Shaping a nanobody to a bacterial dehydratase

How can a binder cover an oily helical surface and also satisfy the polar groups beside it? That is the problem posed by this site on a putative bacterial pterin-4-alpha-carbinolamine dehydratase, where aromatic and methionine side chains lie next to a strand edge and several charged residues. Everything said here about structures and outcomes comes from computation, with nothing measured.

Target sequence: MSNTPEGWQQRDNALHREFDFADFSAAFAFMTRVAMLAERHGHHPDWSNSWNRVRISLCSHDAGGVVTQRDIDLAHDISALLDAAS

Starting nanobody: QVQLVESGGGLVQAGGSLRLSCAASGRTSSIYAMGWFRQAPGKEREIVGAILWRSGSTYYADSVRGRVTISRDYAQNTVYLQMNSLKPEDTAVYYCAALLEYYDSSGSSVKFIGYWGQGTQVTVSS

Computed backbone of the complex, before any changes:
């Protein structure tokens, strides 16, 4: 709990969050911005998308499949995209 | 691994029409979706619309409601933005964007990589 970013759930050695948007155009815009964040961090999420829904999971596969500070930092920046958009 | 080249921008009179094109080259087999954004002077970049690449299903932002159509040429890896009834407030730099989808070696985990074009200026005169 102490290192879990607000809005994310830590389970099975990963940080998880699901995002719902009005339609695919909004989901596409979000996914594009997250992809750019991932490039800047050098750290890429595991993803799924179904129409307006985006699921993101973060863990550090190169550290043995656990959550590290890199996952936490990226989770915070992803969440900040939602705050700026409102 | 993918390059996006926009074309078709320019100066057009209010009420006119313009068709933008964006050709993708490189490793285009991984394209999941493509779309268009725009950025007016002094404003944040906003979504115009997107197309799911395999199905061709299109989705549009409310701000362009009824005035734009996105289509694609699947074989040429090109997405189009047809804009009609243009207004001065449509003046912006228009950006093509693509999301590419990659699976890990097991096929159970998906990564997305995003690409932007350099943008093409559209100016609508009154």
């Amino acid at each position: 709990m102490s290192n879990t970013p607000e809005g994310w759930q830590q389970r099975d050695n990963a940080l998880h969050r699901e995002f719902d948007f009005a339609d695919f155009s909004a989901a596409f815009a979000f996914m594009t911005r997250v992809a750019m964040l991932a490039e800047r961090h050098g750290h890429h999420p595991d993803w799924s998308n179904s129409w307006n829904r985006v699921r993101i999971s973060l863990c550090s596969h190169d550290a043995g499949g656990v959550v590290t500070q890199r996952d936490i930092d990226l989770a915070h920046d992803i969440s900040a995209l939602l705050d700026a958009a409102s | 691994q993918v390059q996006l080249v926009e074309s078709g921008g320019g100066l057009v009179q209010a009420g006119g029409s313009l068709r933008l094109s964006c050709a993708a080259s490189g490793r285009t087999s991984s394209i999941y979706a493509m779309g268009w954004f725009r950025q007016a002077p002094g404003k944040e970049r906003e979504i115009v619309g997107a197309i799911l690449w395999r199905s061709g299903s299109t989705y549009y932002a409310d701000s362009v409601r009824g005035r734009v159509t996105i289509s694609r040429d699947y074989a040429q890896n090109t997405v189009y933005l047809q804009m009609n009834s243009l207004k001065p407030e449509d003046t912006a730099v228009y950006y093509c964007a693509a999301l590419l989808e990659y699976y890990d070696s097991s096929g159970s985990s998906v990564k997305f990589i995003g690409y932007w074009g350099q943008g093409t200026q559209v100016t609508v005169s009154s």

Numbering runs sequentially along each chain, without an antibody scheme. At the start, the binder's framework residues Phe37, Ile47 and Trp116 join its CDR loops in covering the target's helical face from Phe24 to Met36, while CDR3 runs along the target's strand at Asp46 and Trp47. Each design is made from the current lead, the best so far, and compared with it. All changes are in the binder.

The first design combines F112L and G114Y in CDR3. Phe112 rests against the target's Met31 and Trp47, and Gly114 grazes its Ala35 and Met36. The pair is expected to hurt badly, and no reliable bound arrangement emerges. There may be no room for a ring in place of the glycine, though either change could be responsible.

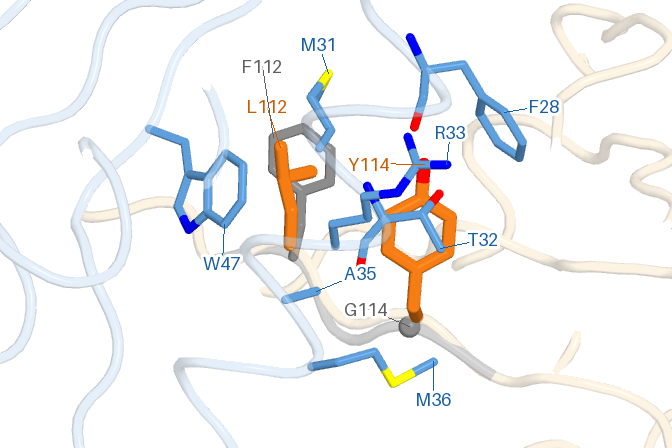
G114Y and F112L are laid onto the earlier pose near target Met31, Ala35, Met36 and Trp47, with old side chains gray, new ones orange and target residues blue. These views use one predicted model apiece and draw its polar contacts as dashes; the text follows the consensus of the predictions, so the two can differ.

In CDR1, A33Y replaces an alanine lying against the target's Phe24 and Phe28, and M34Y a methionine that only brushes Phe28. This design comes out far behind in the prediction, and its placement is uncertain. The added rings plausibly crowd the target's phenylalanines or disturb the nanobody's own core.

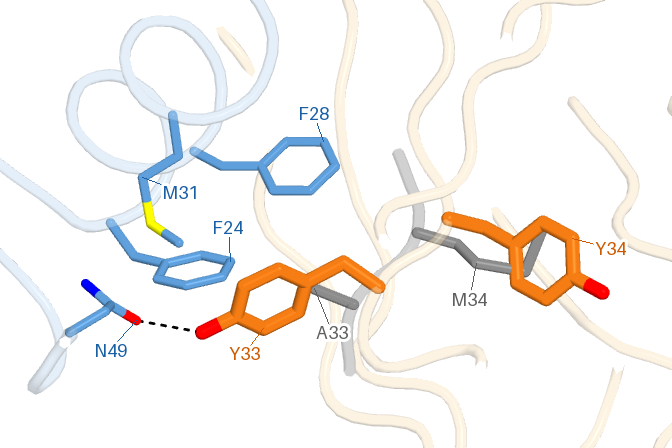
A33Y and M34Y are shown with target Phe24, Phe28, Met31 and Asn49.

Next come A50D in CDR2, where alanine also meets target Phe24 and Phe28, and Y115F in CDR3, at the margin of target Met36. Together they are expected to hurt. Asp50 gains a hydrogen bond to the target's Ser25, but the binder's Ile47 loses Ser25 and its Ala97 loses Phe28, while Phe115 stays peripheral. Burying a charge among aromatic rings probably costs more than the bond repays.

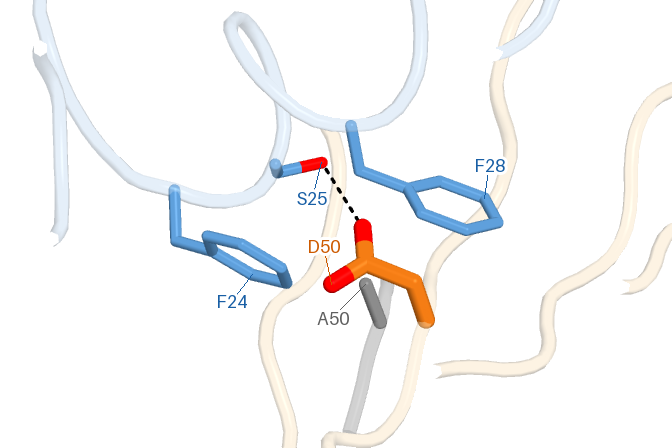
A50D is shown beside target Phe24, Ser25 and Phe28.

A50Y, on its own, puts a ring where that alanine meets the target's two phenylalanines. The prediction places it far behind, without a dependable pose. The space seems to suit a methyl group and little more.

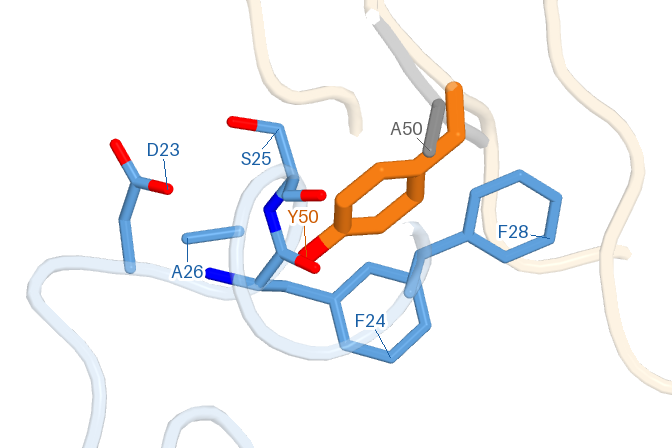
A50Y is laid onto the earlier pose near target Phe24, Ser25 and Phe28.

Another design pairs L52M, at a CDR2 leucine touching target Phe24, with S109R, at a CDR3 serine hydrogen-bonded to target Asp46. It comes out ahead in the prediction and becomes the current lead. Met52 keeps the Phe24 contact, and Arg109 stretches along the target's Asp46 to His61. A long cation suits an acidic neighbor, but the flexible methionine could equally explain the gain.

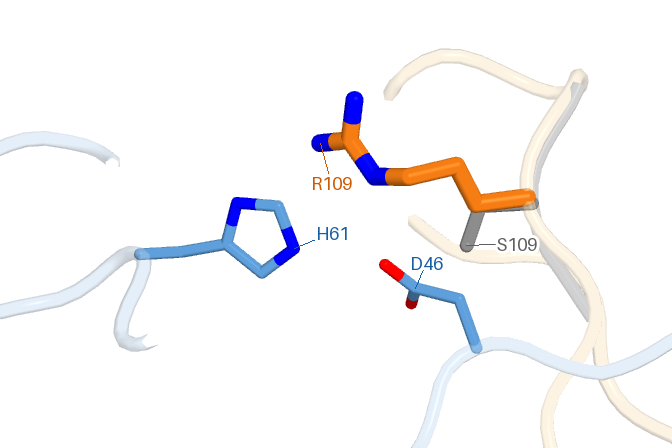
S109R is shown with target Asp46 and His61.

G35A adds a methyl group to a CDR1 glycine just within reach of target Phe28, and R109K shortens the side chain lying along target Asp46 and His61. The expected harm is large, and the complex cannot be modelled with confidence. Since lysine preserves the charge, crowding at position 35 is a reasonable suspicion.

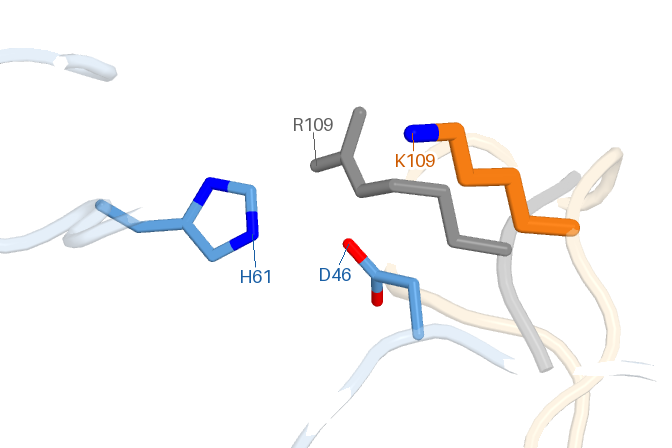
R109K is shown with target Asp46 and His61.

R109S removes the arginine from target Asp46 and His61, while I113L alters a CDR3 residue skirting target Ala35, Glu39 and His44. The design comes out level in the prediction, so the lead stays. Ser109 again hydrogen-bonds to Asp46, Leu113 remains marginal, and the binder's Lys111 gains a bond to the His44 backbone. Arginine thus appears dispensable, at least in this combination.

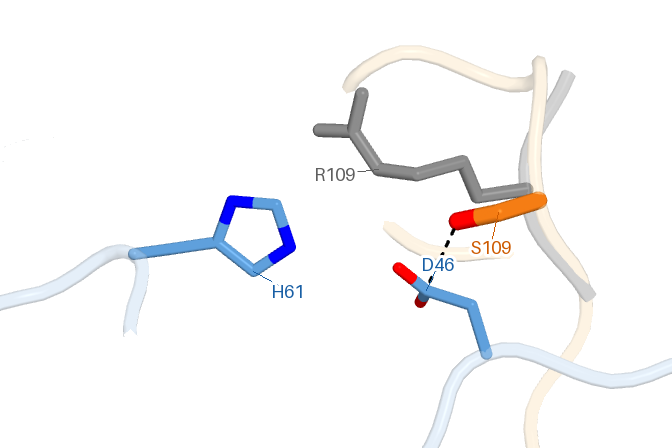
R109S is shown beside target Asp46 and His61.

Y59K replaces a CDR2 tyrosine covering target Phe24, Ser25 and Trp51, and K111P a CDR3 lysine that forms a salt bridge with target Asp46. These changes are expected to hurt severely, leaving no trustworthy pose. Proline removes the charge and constrains the backbone beside the target's strand, while Lys59 brings charge to an aromatic patch. Either could be the cause.

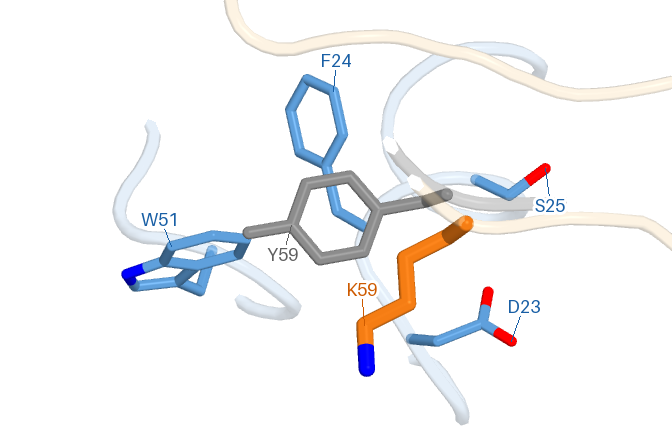
Y59K is shown with target Asp23, Phe24, Ser25 and Trp51.

Y59A alone trims the same tyrosine away from target Phe24, Ser25 and Trp51. It is expected to help and joins the current lead. Ala59 keeps those neighbors and adds target Asp23. The binder's Met52 and Ser57 now reach Trp51, and its Arg65 forms a salt bridge with Asp23, although its Tyr32 loses Phe24. Removing the ring apparently lets the surrounding residues settle closer.

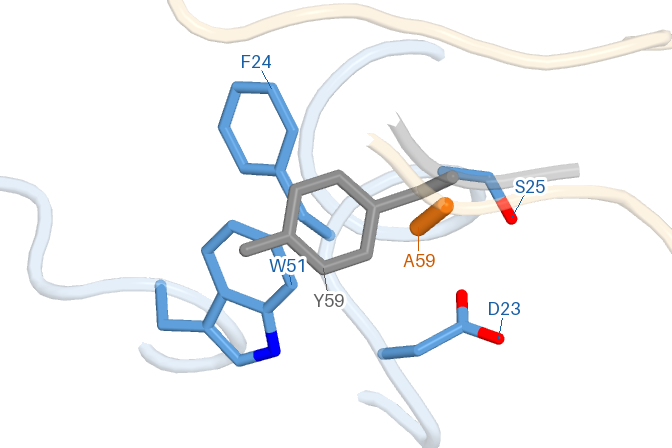
Y59A is shown with target Asp23, Phe24, Ser25 and Trp51.

A59I then enlarges the alanine nestled among target Asp23, Phe24, Ser25 and Trp51. In the prediction it comes out well behind, by a large margin. Both Ile59 and Met52 lose contact with Trp51, which suggests that the branched side chain spoils the close fit. An unfavorable approach of the binder's Asp104 to target Asp46 disappears, evidently without compensating.

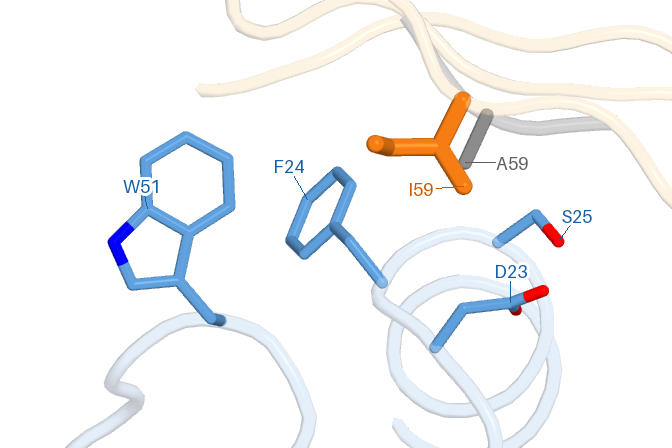
A59I is shown among target Asp23, Phe24, Ser25 and Trp51.

Y32F removes the hydroxyl from a CDR1 tyrosine hydrogen-bonded to target Asn49. With it comes K111R, at the lysine that bonds to the target's His44 and Pro45 backbone and pairs with Asp46. The combination is expected to hurt. Phe32 touches Phe24 and Asn49 without the hydrogen bond, and Arg111 merely leans on His44. Chemically similar replacements can evidently miss polar partners, which probably explains the setback.

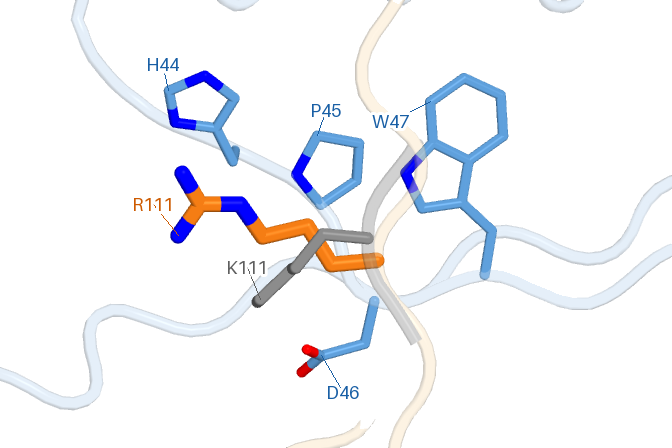
K111R is shown with target His44, Pro45, Asp46 and Trp47.

S57D changes a CDR2 serine beside target Trp51, and R109K an arginine that in this lead has a salt bridge to target Asp46 and a hydrogen bond to His61. Little difference is predicted, and neither is kept. Asp57 still touches Trp51, and Lys109 holds the salt bridge but loses His61. This tolerance of lysine points toward G35A as the earlier problem, though the background has changed.

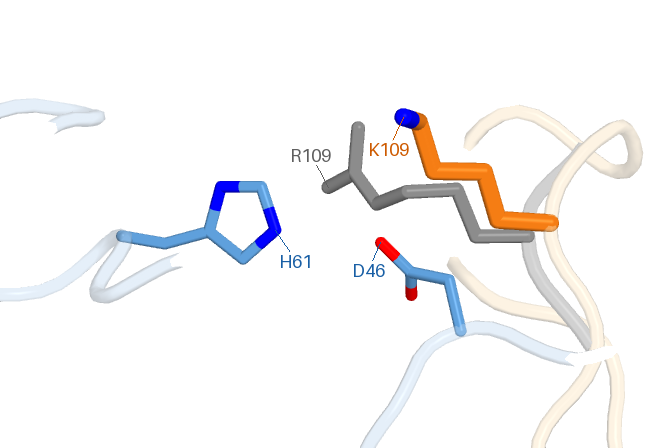
R109K is shown beside target Asp46 and His61.

F112L returns, this time with I113L. Phe112 lies on target Met31 and Trp47, and Ile113 skims target Ala35 and Glu39. The pair is expected neither to help nor to hurt appreciably, and the lead stands. Leu112 reaches the same partners and Leu113 stays at the fringe, so position 112 seems to need hydrophobic bulk more than a ring.

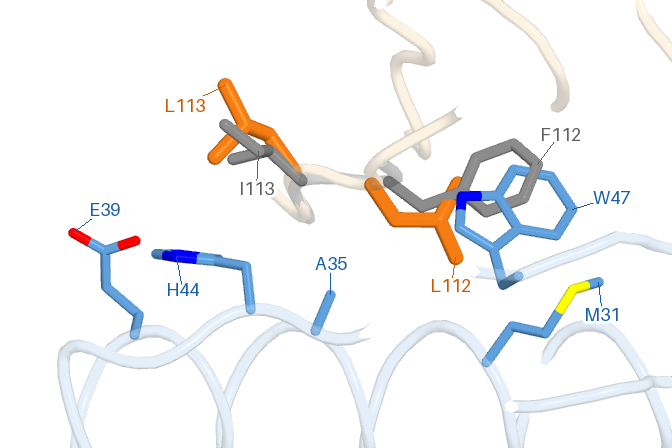
F112L and I113L are shown with target Met31, Ala35, Glu39, His44 and Trp47.

Y32L replaces the tyrosine bonded to target Asn49, while Y115S shrinks the one at the edge of target Met36. The prediction puts this design far behind and yields no convincing complex. Leucine cannot supply the side-chain hydrogen bond, and losing Tyr115 may weaken support for CDR3, but the effects cannot be separated.

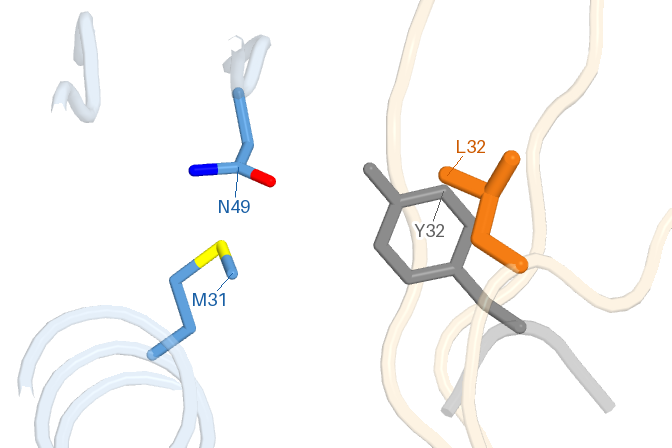
Y32L is shown near target Met31 and Asn49.

T58I alters a CDR2 threonine that scarcely meets target Trp51, and V110L a CDR3 valine whose backbone hydrogen-bonds to that of target Trp47. This design comes out ahead in the prediction, and both changes enter the current lead. Leu110 keeps the backbone bond and now also lies against Trp47, while Ile58 stays marginal. The added hydrophobic contact is the likelier explanation, though neither change is tested alone.

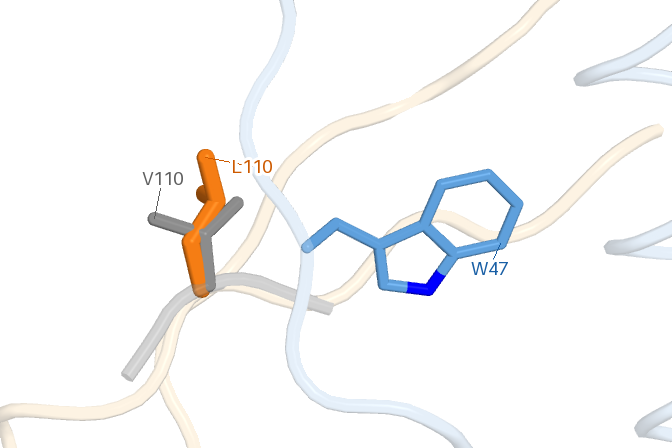
V110L is shown with target Trp47.

Y32R exchanges the partner of target Asn49, and F112Y adds a hydroxyl to the ring on target Met31 and Trp47. They are expected to hurt greatly. Arg32 bonds to Asn49, including its backbone, and Tyr112 extends to target Ser48, but the binder's Ala59 loses Trp51 and its Lys111 loses the bond to His44. The new local contacts may come at the cost of the overall fit.

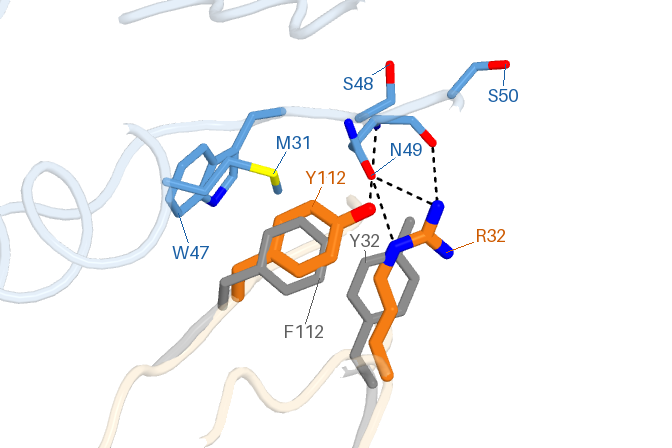
F112Y and Y32R are shown with target Met31, Trp47, Ser48 and Asn49.

M34T changes the methionine on the fringe of target Phe28, and S57I the serine against target Trp51. The design comes out behind in the prediction. Both new residues keep the same partners, so the contacts do not explain the result.

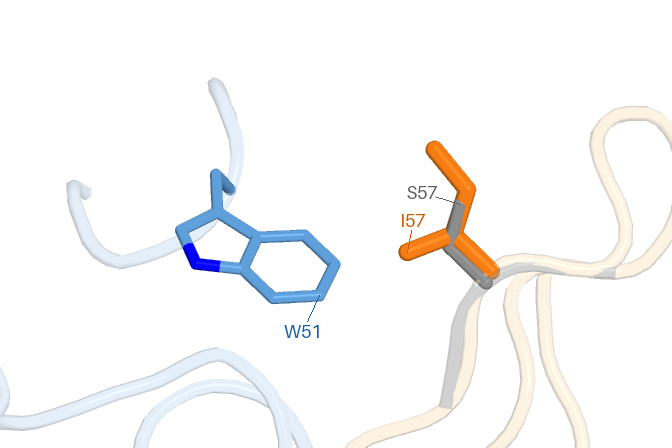
S57I is shown beside target Trp51.

A59S adds a hydroxyl to the alanine next to target Asp23, Phe24, Ser25 and Trp51. The predicted result is essentially a tie, and alanine stays. Ser59 hydrogen-bonds to the backbone of Phe24 and Ser25 and retains Trp51, but the binder's Asp62 moves near the like-charged Asp23. These effects may cancel, with small size being what matters most here.

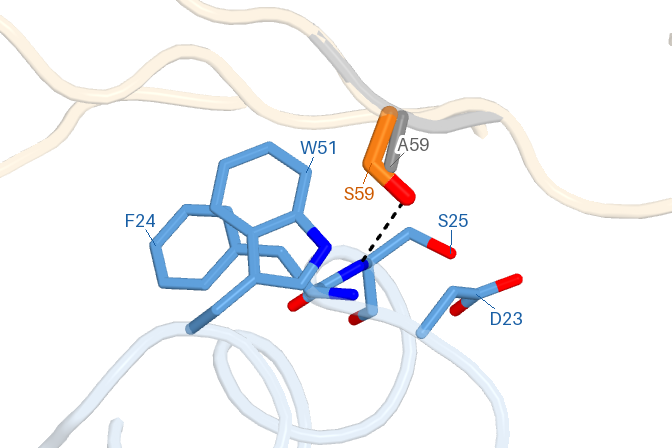
A59S is shown with target Asp23, Phe24, Ser25 and Trp51.

G114M, alone, gives a side chain to the glycine grazing target Ala35 and Met36. It is expected to hurt heavily, and no credible pose is found. As with tyrosine earlier, the likely cause is lack of room or a backbone shape that needs glycine.

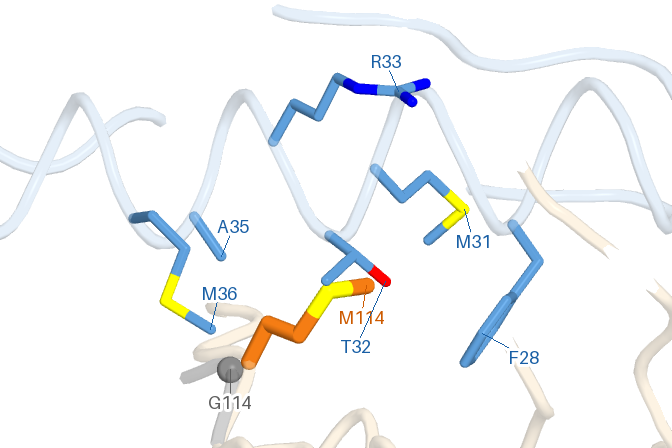
G114M is laid onto the earlier pose near target Thr32, Ala35 and Met36.

The best design overall carries L52M, T58I, Y59A, S109R and V110L. It comes out far ahead of the starting nanobody in the prediction, with a confidently modelled interface.

Final sequence: QVQLVESGGGLVQAGGSLRLSCAASGRTSSIYAMGWFRQAPGKEREIVGAIMWRSGSIAYADSVRGRVTISRDYAQNTVYLQMNSLKPEDTAVYYCAALLEYYDSSGSRLKFIGYWGQGTQVTVSS

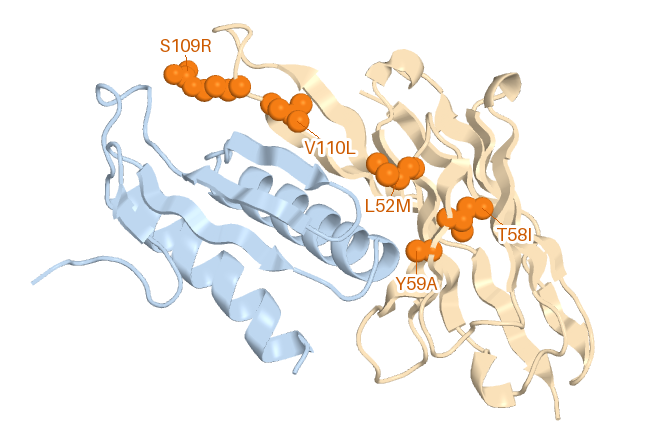
The final complex is shown with the target pale blue, the binder pale orange and the side chains that differ from the start as orange spheres.

On the target's helical face, the predictions favor a close hydrophobic fit. The binder's Phe37, Ile47, Leu99 and Trp116 provide the cover, though they were never varied, and Ala33, Ala50 and Ala97 leave space for target Phe28. Position 59 does best with alanine or serine, with Met52 and Ser57 meeting target Trp51 and Arg65 pairing with target Asp23.

Along the target's strand, the predictions favor backbone pairing and a leucine at binder position 110, with phenylalanine or leucine at 112 against target Met31 and Trp47. They also favor keeping Lys111 for target Asp46 and the backbone before it, and Tyr32 for target Asn49, although both were only changed in pairs. Position 109 is more forgiving, accepting arginine, lysine or serine in the combinations tried.

The clearest things to avoid are a bulky side chain at binder position 50 or 114 and isoleucine at 59. Paired changes also argue for caution about charge at 50 and enlargement at 33 or 35. For predicted binding to this target, leaving room for its aromatic side chains appears to matter as much as adding contacts.